Designing an antibody against an ArpU family regulator

How does an antibody grip a surface where acidic side chains, polar amides and small hydrophobic patches lie side by side? Polar groups that lose their water need new partners, while nonpolar ones need a close fit. This is the problem posed by the helices and loops of our site on an ArpU family transcriptional regulator from Paenibacillus.

Target: MENARFKQVKKTLMDAAILKIAFDERSPDDDQRIQEFRSIAESVELAVCQLTSQEQTLINSRYFNNEAMDTTDPEVYRAMGISAASYYKIRLKAFEKLAEHLHLGVDQIDDT

Starting antibody Fv: VH: QVQLQQSGPGLVKPSGTLSLTCAVSGASISRNYQYSWVRQSPGRGLEWIGGIFGSGIAFYSPSLKSRVTMSVDQPKNQFSLHLTSVTAADTAVYYCARLDKYSAYWGQGTLVTVSS VL: DIQLTQSPSSLSVSVGDRVTITCRASQAISKKLAWYQQKPGKAPKLLLYAASNLASGVPSRFSGSGSGTDFTLTISSLQPEDFATYYCQHSGLLVFFGGGTKVEIK

Structure prediction before any mutation:
């Protein structure tokens, strides 16, 4: 089952993938807003690299790429050669690690 | 403009390892693209061997996956194919390719012959 | 795995003929199908992507249609340079090619 924390992880991964395409095809002398987005994308990349091999395969194939909207969970677990049950277990662990490392989905305490 | 240039030996002994490299120019190898190897036996159709993303994540044809590995060398902007335990059935023209949603880029092809 | 079945496997045709080639996927693939042309000794060349969109530089006599499992490539009036082998292709994390259709001179 998906919750708001994991929806935020998914969005962060997919946005970072799009940003990585922009940076791979552009000069590093782009404006300051582009530079800030580059730092965010690099942080996501670092966090994904700390995952286990199976977690990295799942996250990169399903979410951290520019074709994620056209990819389905069954397409990925069939390509990985694992059961659906194993796939969702791996995904849950990966999402928990990514949410923690990237500080996503933590309930914010309202200052006011 | 993206261009792919292949290199590697065209003759491999039976039971040996077929090794090919594809150099990419005009763009950096990207995590968002799949870089593929495709082969074609003489007079036969196209057979996808496998593909690797710039992230290092690879997927292989089910019929070949026990003998195939691929890798990316980011500093050299190259990706490579290794096919082990080759036999005469692996004799083919091998192509590297980047097969995008809207475009395709192919290497020049390398005839690899498996012969003693 | 997805299997792509092309028919016919070969055609014997004349310049000016209308050529129709079909590709059937073993399961629905939406419009995620491409068509390639290959001449002897050359790498394949992309003709159409997403079932019906012409790749850059491809003449308008080439057209494509289909969605789901049944796809068609049409050459409205065959030219001498169109004698070649044609492949359909579907890409996901795994990539699949059809068996090819050789279009040759009658």
């Amino acid at each position: 089952m998906e919750n708001a924390r994991f929806k935020q992880v998914k969005k962060t991964l997919m946005d970072a993938a799009i940003l990585k395409i922009a940076f791979d095809e552009r000069s590093p002398d782009d404006d300051q807003r582009i530079q800030e987005f580059r730092s965010i994308a690099e942080s996501v990349e670092l966090a994904v690299c700390q995952l286990t091999s199976q977690e990295q395969t799942l996250i990169n194939s399903r979410y951290f790429n520019n074709e994620a909207m056209d990819t389905t969970d069954p397409e990925v677990y069939r390509a990985m050669g694992i059961s659906a049950a194993s796939y969702y277990k791996i995904r849950l662990k990966a999402f928990e690690k990514l949410a923690e490392h990237l500080h996503l989905g933590v309930d914010q305490i309202d200052d006011t | 403009q993206v261009q792919l240039q292949q290199s590697g030996p065209g003759l491999v002994k039976p039971s040996g390892t077929l090794s090919l490299t594809c150099a990419v120019s005009g763009a950096s190898i990207s995590r968002n693209y799949q870089y593929s190897w495709v082969r074609q036996s003489p007079g036969r159709g196209l057979e996808w061997i496998g593909g690797i993303f710039g992230s290092g994540i690879a997927f292989y044809s089910p019929s070949l996956k026990s003998r195939v590995t691929m890798s990316v060398d980011q500093p050299k902007n190259q990706f490579s194919l290794h096919l082990t335990s080759v036999t005469a059935a692996d004799t083919a023209v091998y192509y590297c390719a980047r097969l995008d949603k809207y475009s395709a880029y192919w290497g020049q092809g390398t005839l690899v012959t498996v012969s003693s | 795995d997805i299997q792509l079945t092309q028919s016919p496997s070969s055609l014997s045709v004349s310049v000016g003929d209308r050529v129709t080639i079909t590709c059937r996927a073993s399961q629905a693939i939406s419009k995620k199908l491409a068509w390639y042309q290959q001449k002897p000794g050359k790498a394949p060349k992309l003709l159409l992507y997403a079932a019906s969109n012409l790749a850059s530089g491809v003449p308008s006599r080439f057209s494509g249609s289909g969605s789901g499992t049944d796809f068609t490539l049409t050459i409205s009036s065959l030219q001498p340079e169109d004698f070649a082998t044609y492949y359909c292709q579907h890409s996901g994390l795994l990539v699949f090619f059809g068996g090819g259709t050789k279009v040759e001179i009658k």

All structures and binding outcomes here are computed predictions, not measurements. Numbering is sequential along each chain, and the starting antibody serves as the current lead until something beats it.

Where would you sort heavy-chain S28R: stronger binder, weaker binder or no change? Essentially no change is predicted. Neither serine nor arginine at this CDR-H1 position holds a steady contact with the target, and the serine stays.

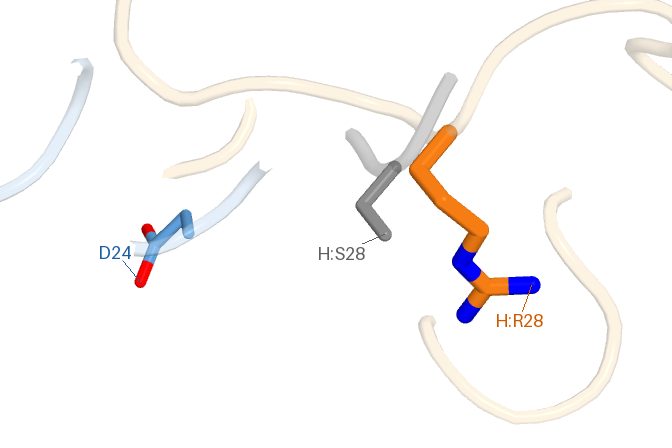
Heavy-chain S28R near target D24, with the old side chain gray, the new one orange and the target blue. Only one of the repeated predictions is pictured each time, with dashes for its possible hydrogen bonds; the description keeps to bonds found in a majority of the models.

What do heavy-chain R31L+I57R and light-chain G92R together do to target engagement? Much weaker engagement is predicted. In the current lead, heavy-chain R31 lies against target K20 and F64 and hydrogen-bonds to N60 and the F64 backbone, bonds a leucine side chain cannot make. Heavy-chain I57 rests on target Q56, T57 and N60, while light-chain G92 only grazes target E75. The variant cannot be placed reliably, and no single change can be blamed.

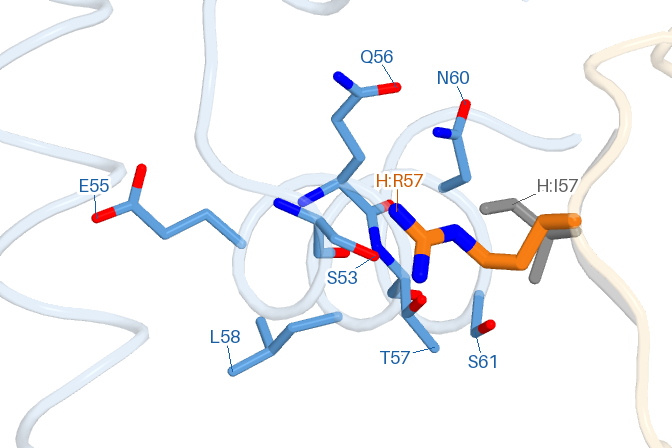
Heavy-chain I57R, overlaid on the earlier design's pose, near target Q56, T57 and N60.

Is heavy-chain R31V with light-chain K32R expected to increase affinity? No, a large decrease is expected. Valine lacks arginine's reach and polar tip, and the CDR-L1 change replaces a lysine that hydrogen-bonds to the backbone of target D70. Either could matter, but the modelled complex is too uncertain to tell.

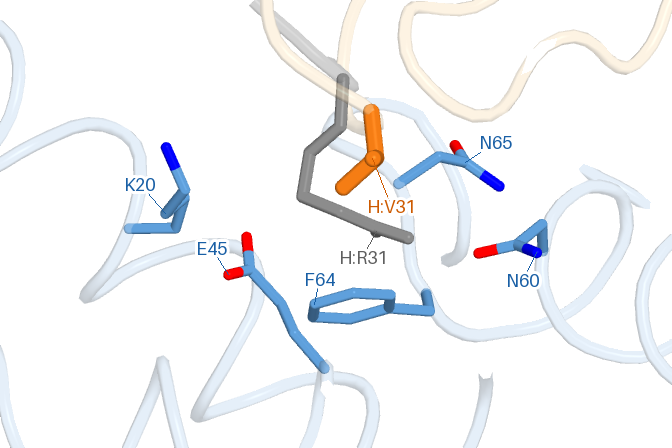
Heavy-chain R31V with target K20, E45, N60 and F64.

Does heavy-chain S28K+R31Y+N32Q give the target a stronger partner? No, a far weaker one is predicted, with no dependable binding geometry. Besides removing the arginine, this variant lengthens heavy-chain N32, which sits against target I21 and N66 and bonds to the N66 backbone. An extra methylene could misplace that amide.

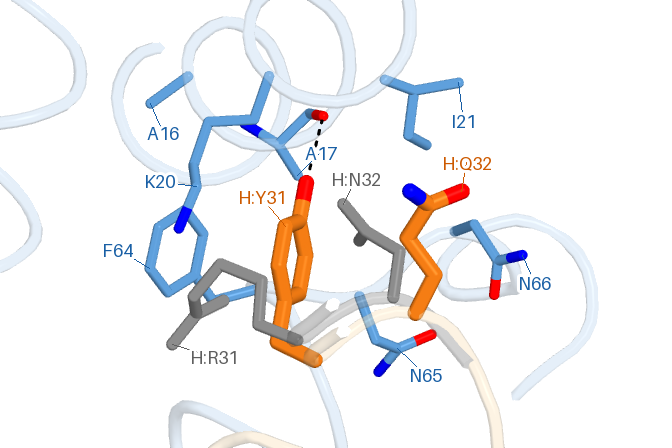
Heavy-chain R31Y+N32Q with target K20, I21, F64 and N66.

Which way does binding move with heavy-chain R31M alone? Downward, in the prediction. Methionine still touches target F64, but gives up the contact with K20 and the hydrogen bonds to N60 and the F64 backbone. A long, flexible side chain seems insufficient without the guanidinium group.

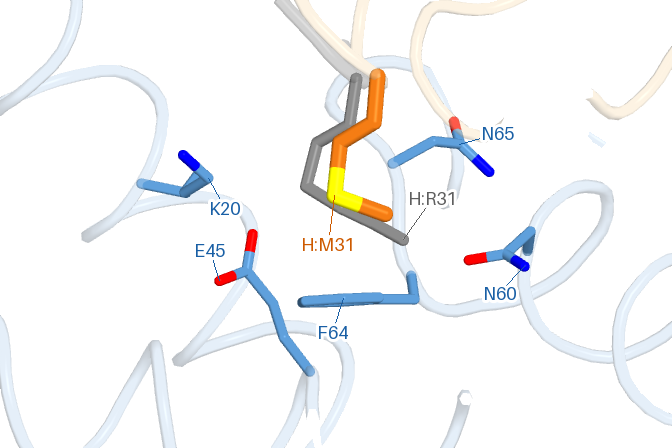
Heavy-chain R31M with target K20, N60 and F64.

True or false: heavy-chain I57T would favor binding? True, as modelled, and this variant becomes the current lead. In CDR-H2, isoleucine merely leans on target Q56, T57 and N60. Threonine keeps the contact with target T57 and hydrogen-bonds to N60, so the gain plausibly comes from offering that amide a polar partner. Heavy-chain S55 also settles against target N60, although light-chain K32 loses its bond to the target D70 backbone.

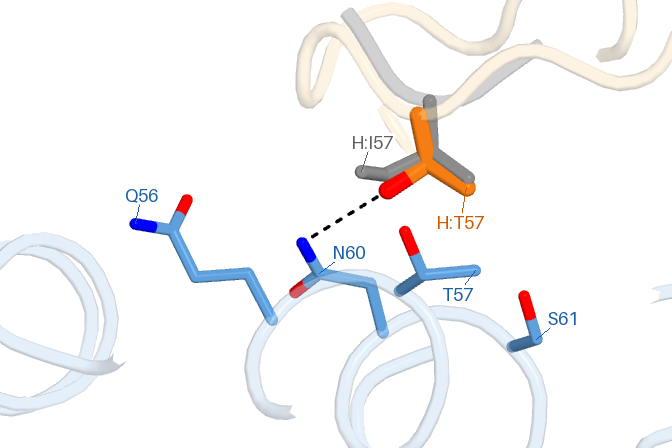
Heavy-chain I57T with target Q56, T57, N60 and S61.

Stronger, weaker or unchanged: where does heavy-chain R31Y with light-chain K32R+L93M belong? It is predicted to be much weaker. In the current lead, heavy-chain R31 forms a salt bridge with target E45, light-chain K32 forms one with target E75, and light-chain L93 nestles against target S61, V76 and A79. Tyrosine cannot supply the positive charge, though without a reliable structure that explanation is tentative.

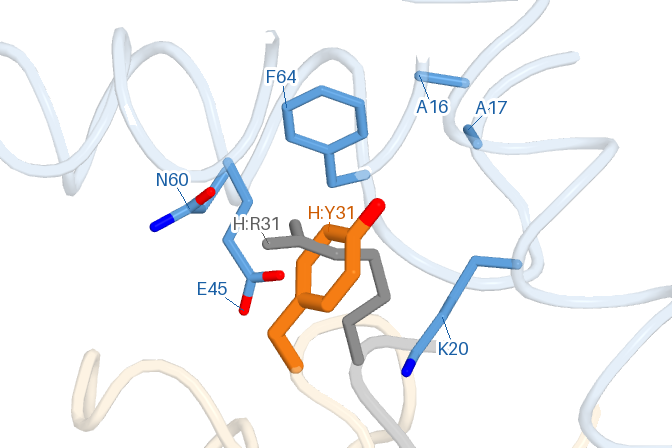
Heavy-chain R31Y with target K20, E45, N60 and F64.

What would you predict for heavy-chain R31Y+N32Q+F59A? Engagement is computed to be far weaker, with no trustworthy placement. On top of the CDR-H1 changes, alanine removes the CDR-H2 ring that covers target T57, S61, A79 and M80. That probably costs hydrophobic contact, but its share is not isolated.

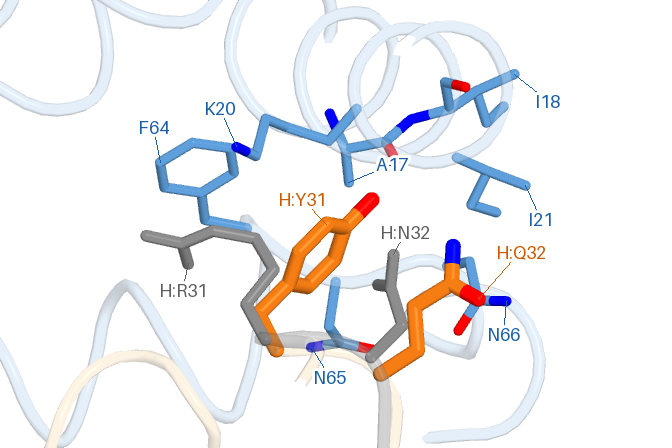
Heavy-chain R31Y+N32Q, overlaid on the earlier design's pose, near target K20, I21, F64 and N66.

Should heavy-chain R31G+F59Y raise affinity? No, a decrease is expected. Glycine only brushes target K20, forfeiting the arginine's salt bridge and hydrogen bonds, and neighboring heavy-chain N32 loses its hold on target I21 and the N66 backbone. Tyrosine gains a hydrogen bond to target S61 but no longer covers target T57 or M80.

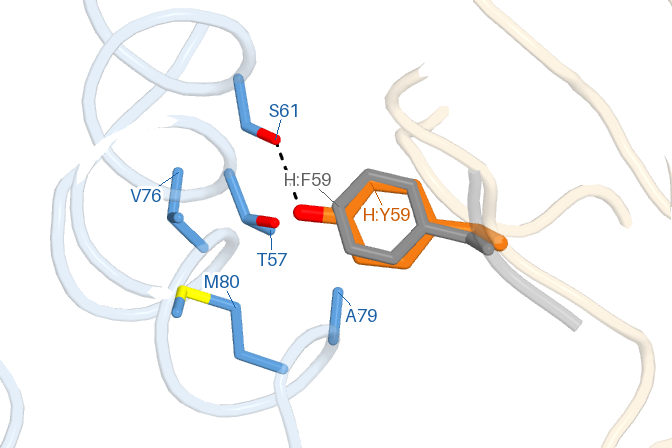
Heavy-chain F59Y with target T57, S61, A79 and M80.

Can you tell whether heavy-chain N32P+Q34R+F53Y makes a stronger partner? It does, by prediction, and all three changes enter the current lead. Proline fits against target A17, K20, I21 and N65, with a backbone hydrogen bond to N66. Tyrosine reaches target S61 and N65, where phenylalanine has no stable contact, while heavy-chain position 34 has none before or after. Heavy-chain S28 and S30 hydrogen-bond to target D24, and heavy-chain R31 leaves its bonds with target E45, N60 and F64 and meets I21. A stiffer loop and fuller packing may explain the gain, but the credit belongs to the set.

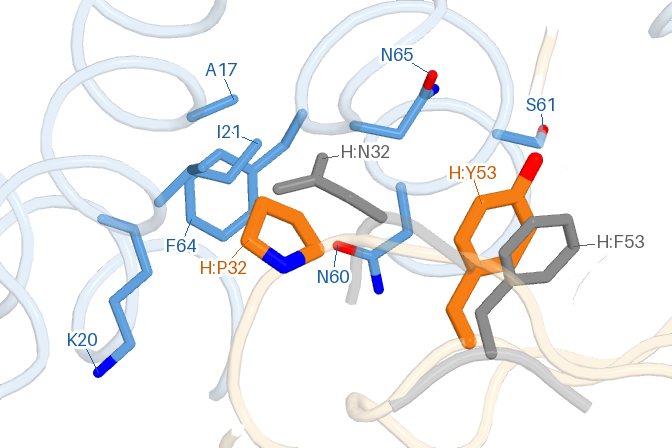
Heavy-chain N32P+F53Y with target A17, K20, I21, S61 and N65.

In which direction does heavy-chain S30H+Y33W+T57I take binding? Sharply downward, as computed. It removes the hydroxyls that bond to target D24 and N60, and puts a larger ring where tyrosine meets target I21 and N66. Lost bonds and crowding are both plausible, but no convincing complex emerges to distinguish them.

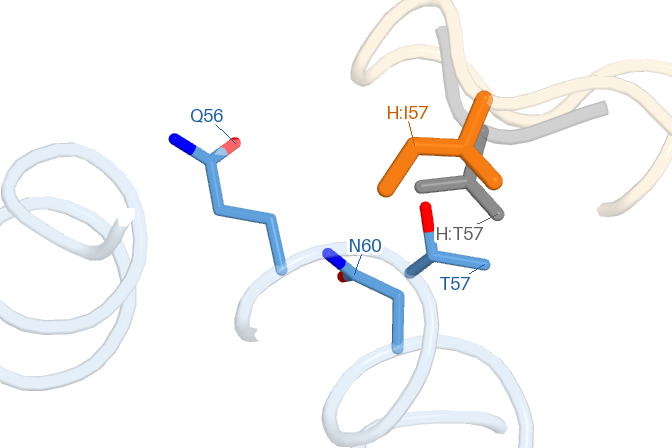
Heavy-chain T57I with target Q56, T57 and N60.

True or false: heavy-chain R31F would favor binding? False; it is predicted to disfavor it. The arginine now lies along target I21 and D24 and pairs with E25. Phenylalanine touches target K20 and D24 but cannot form a salt bridge, and heavy-chain S28 and S30 lose their bonds to target D24. A nonpolar ring seems poorly suited to this acidic patch.

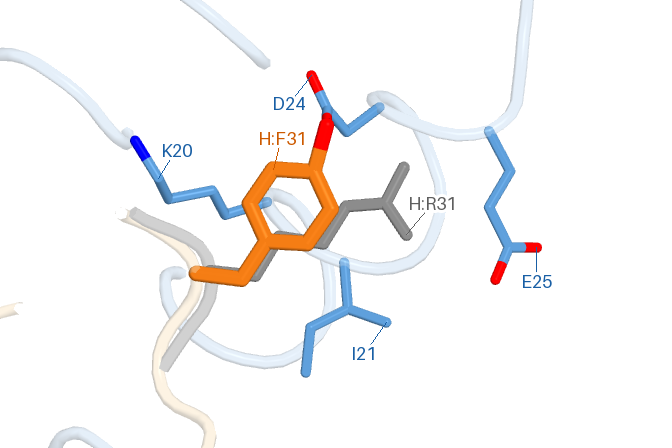
Heavy-chain R31F with target K20, I21, D24 and E25.

How would you sort heavy-chain R31G+S55N: stronger, weaker or unchanged? Weaker, in the model. Asparagine keeps serine's hydrogen bond to target N60 and adds some packing there. Glycine loses the salt bridge to target E25, and the neighboring serines again release target D24, so R31G is the likelier cause.

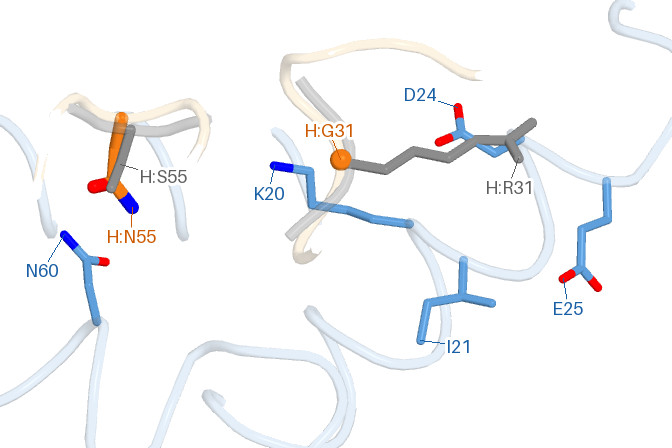
Heavy-chain R31G+S55N with target K20, D24, E25 and N60.

What follows for engagement from light-chain L94Y? It is predicted to be much weaker. Both leucine and tyrosine at this CDR-L3 position rest on target A79, so the contacts do not explain the drop. The bulkier ring may be hard to accommodate.

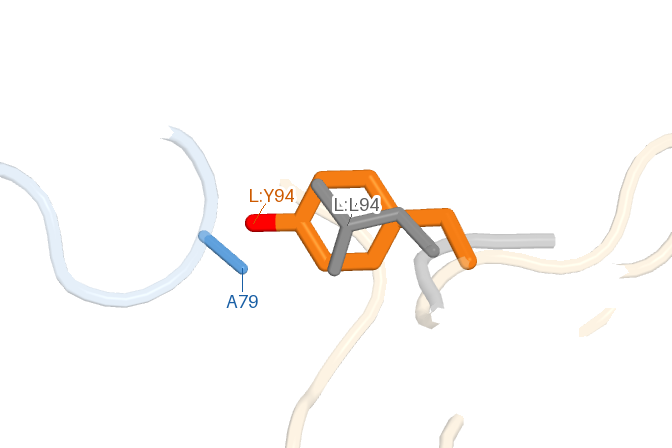
Light-chain L94Y with target A79.

Is heavy-chain S28R+Y33I expected to increase affinity? Yes, an increase is expected, and the pair joins the current lead. Arginine lies against target D24, with a backbone-to-backbone hydrogen bond in place of serine's bond. Isoleucine keeps tyrosine's contacts with target I21 and N66 using less bulk. Heavy-chain R31 leaves target I21 and regains its salt bridge with E45, while heavy-chain P32 loses its backbone bond to target N66. Since S28R alone makes little difference in the starting antibody, the benefit may depend on Y33I or on the remodelled loop.

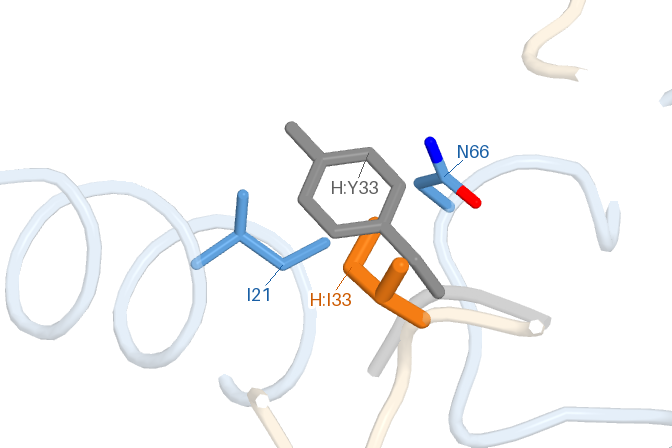
Heavy-chain Y33I with target I21 and N66.

Would heavy-chain D100Y+K101G give the target a stronger partner? No, a roughly equivalent one is predicted, so the current lead stands. In CDR-H3, glycine gives up lysine's salt bridge to target D70 and its backbone bond to E67. Tyrosine, however, lies against target N66 and E67, which aspartate hardly reaches, and hydrogen-bonds to D70. Heavy-chain R34 also pairs with target E67, and the gains and losses appear to cancel.

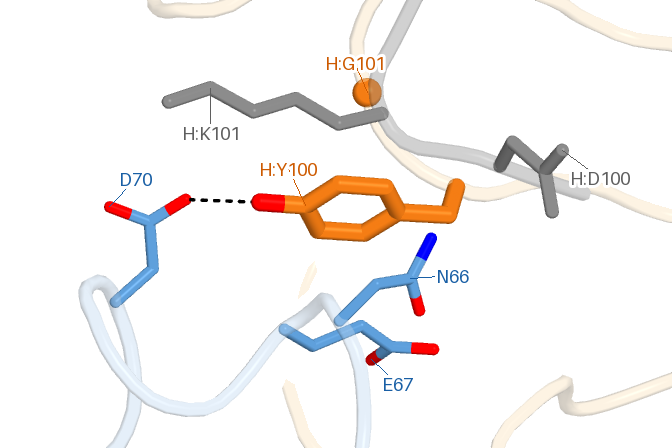
Heavy-chain D100Y+K101G with target N66, E67 and D70.

Which way does binding go with heavy-chain P32W+Y53Q? Steeply downward, by prediction. Tryptophan retains target K20 and I21 but loses proline's contacts with A17, F64 and N65. Glutamine abandons target S61 and N65 and only skims N60. Heavy-chain R28 and S30 also lose their hydrogen bonds to target D24, suggesting that CDR-H1 is displaced.

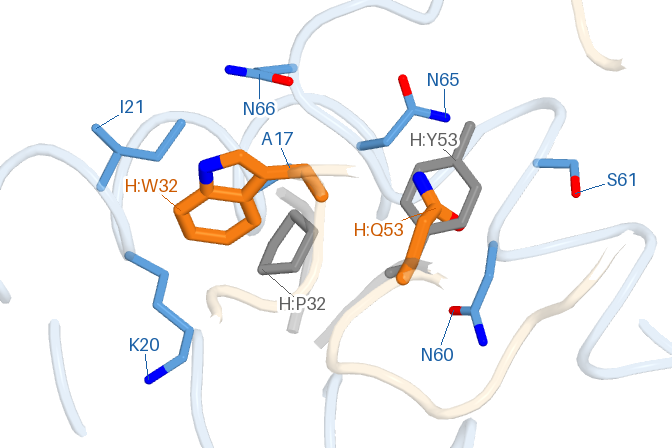
Heavy-chain P32W+Y53Q with target A17, K20, I21, N60, S61 and N65.

The best design overall carries heavy-chain S28R+N32P+Y33I+Q34R+F53Y+I57T with the original light chain, and is predicted to bind far better than the starting antibody.

Final design: VH: QVQLQQSGPGLVKPSGTLSLTCAVSGARISRPIRYSWVRQSPGRGLEWIGGIYGSGTAFYSPSLKSRVTMSVDQPKNQFSLHLTSVTAADTAVYYCARLDKYSAYWGQGTLVTVSS VL: DIQLTQSPSSLSVSVGDRVTITCRASQAISKKLAWYQQKPGKAPKLLLYAASNLASGVPSRFSGSGSGTDFTLTISSLQPEDFATYYCQHSGLLVFFGGGTKVEIK

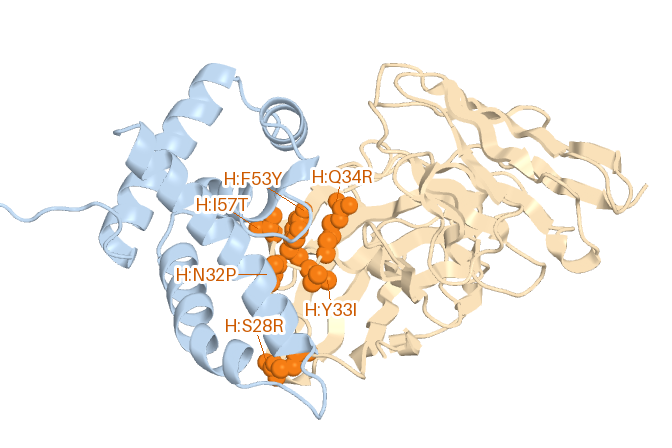
The final complex, with the target pale blue, the antibody pale orange and side chains that differ from the start as orange spheres.

What, then, does this target want? The predictions favor a heavy-chain CDR-H1 that offers hydrogen bonds to target D24 from S30 and the backbone at 28, and compact nonpolar side chains at 32 and 33 around target I21. They favor arginine at heavy-chain 31, within reach of target E45 or E25. In CDR-H2, they favor small hydroxyl side chains at heavy-chain 55 and 57 for target N60, tyrosine at 53 against target S61 and N65, and phenylalanine at 59 over target A79 and M80.

Heavy-chain K101 and light-chain K32 supply positive charge for target D70 and E75, although a rearranged CDR-H3 does about as well. Leucines at light-chain 93 and 94 cover the patch around target A79. The predictions argue against replacing heavy-chain R31 with an uncharged residue and against tyrosine at light-chain 94. They also caution against tryptophan at heavy-chain 32 or 33, though that warning, like much of the advice on these loops, rests on changes made in combination.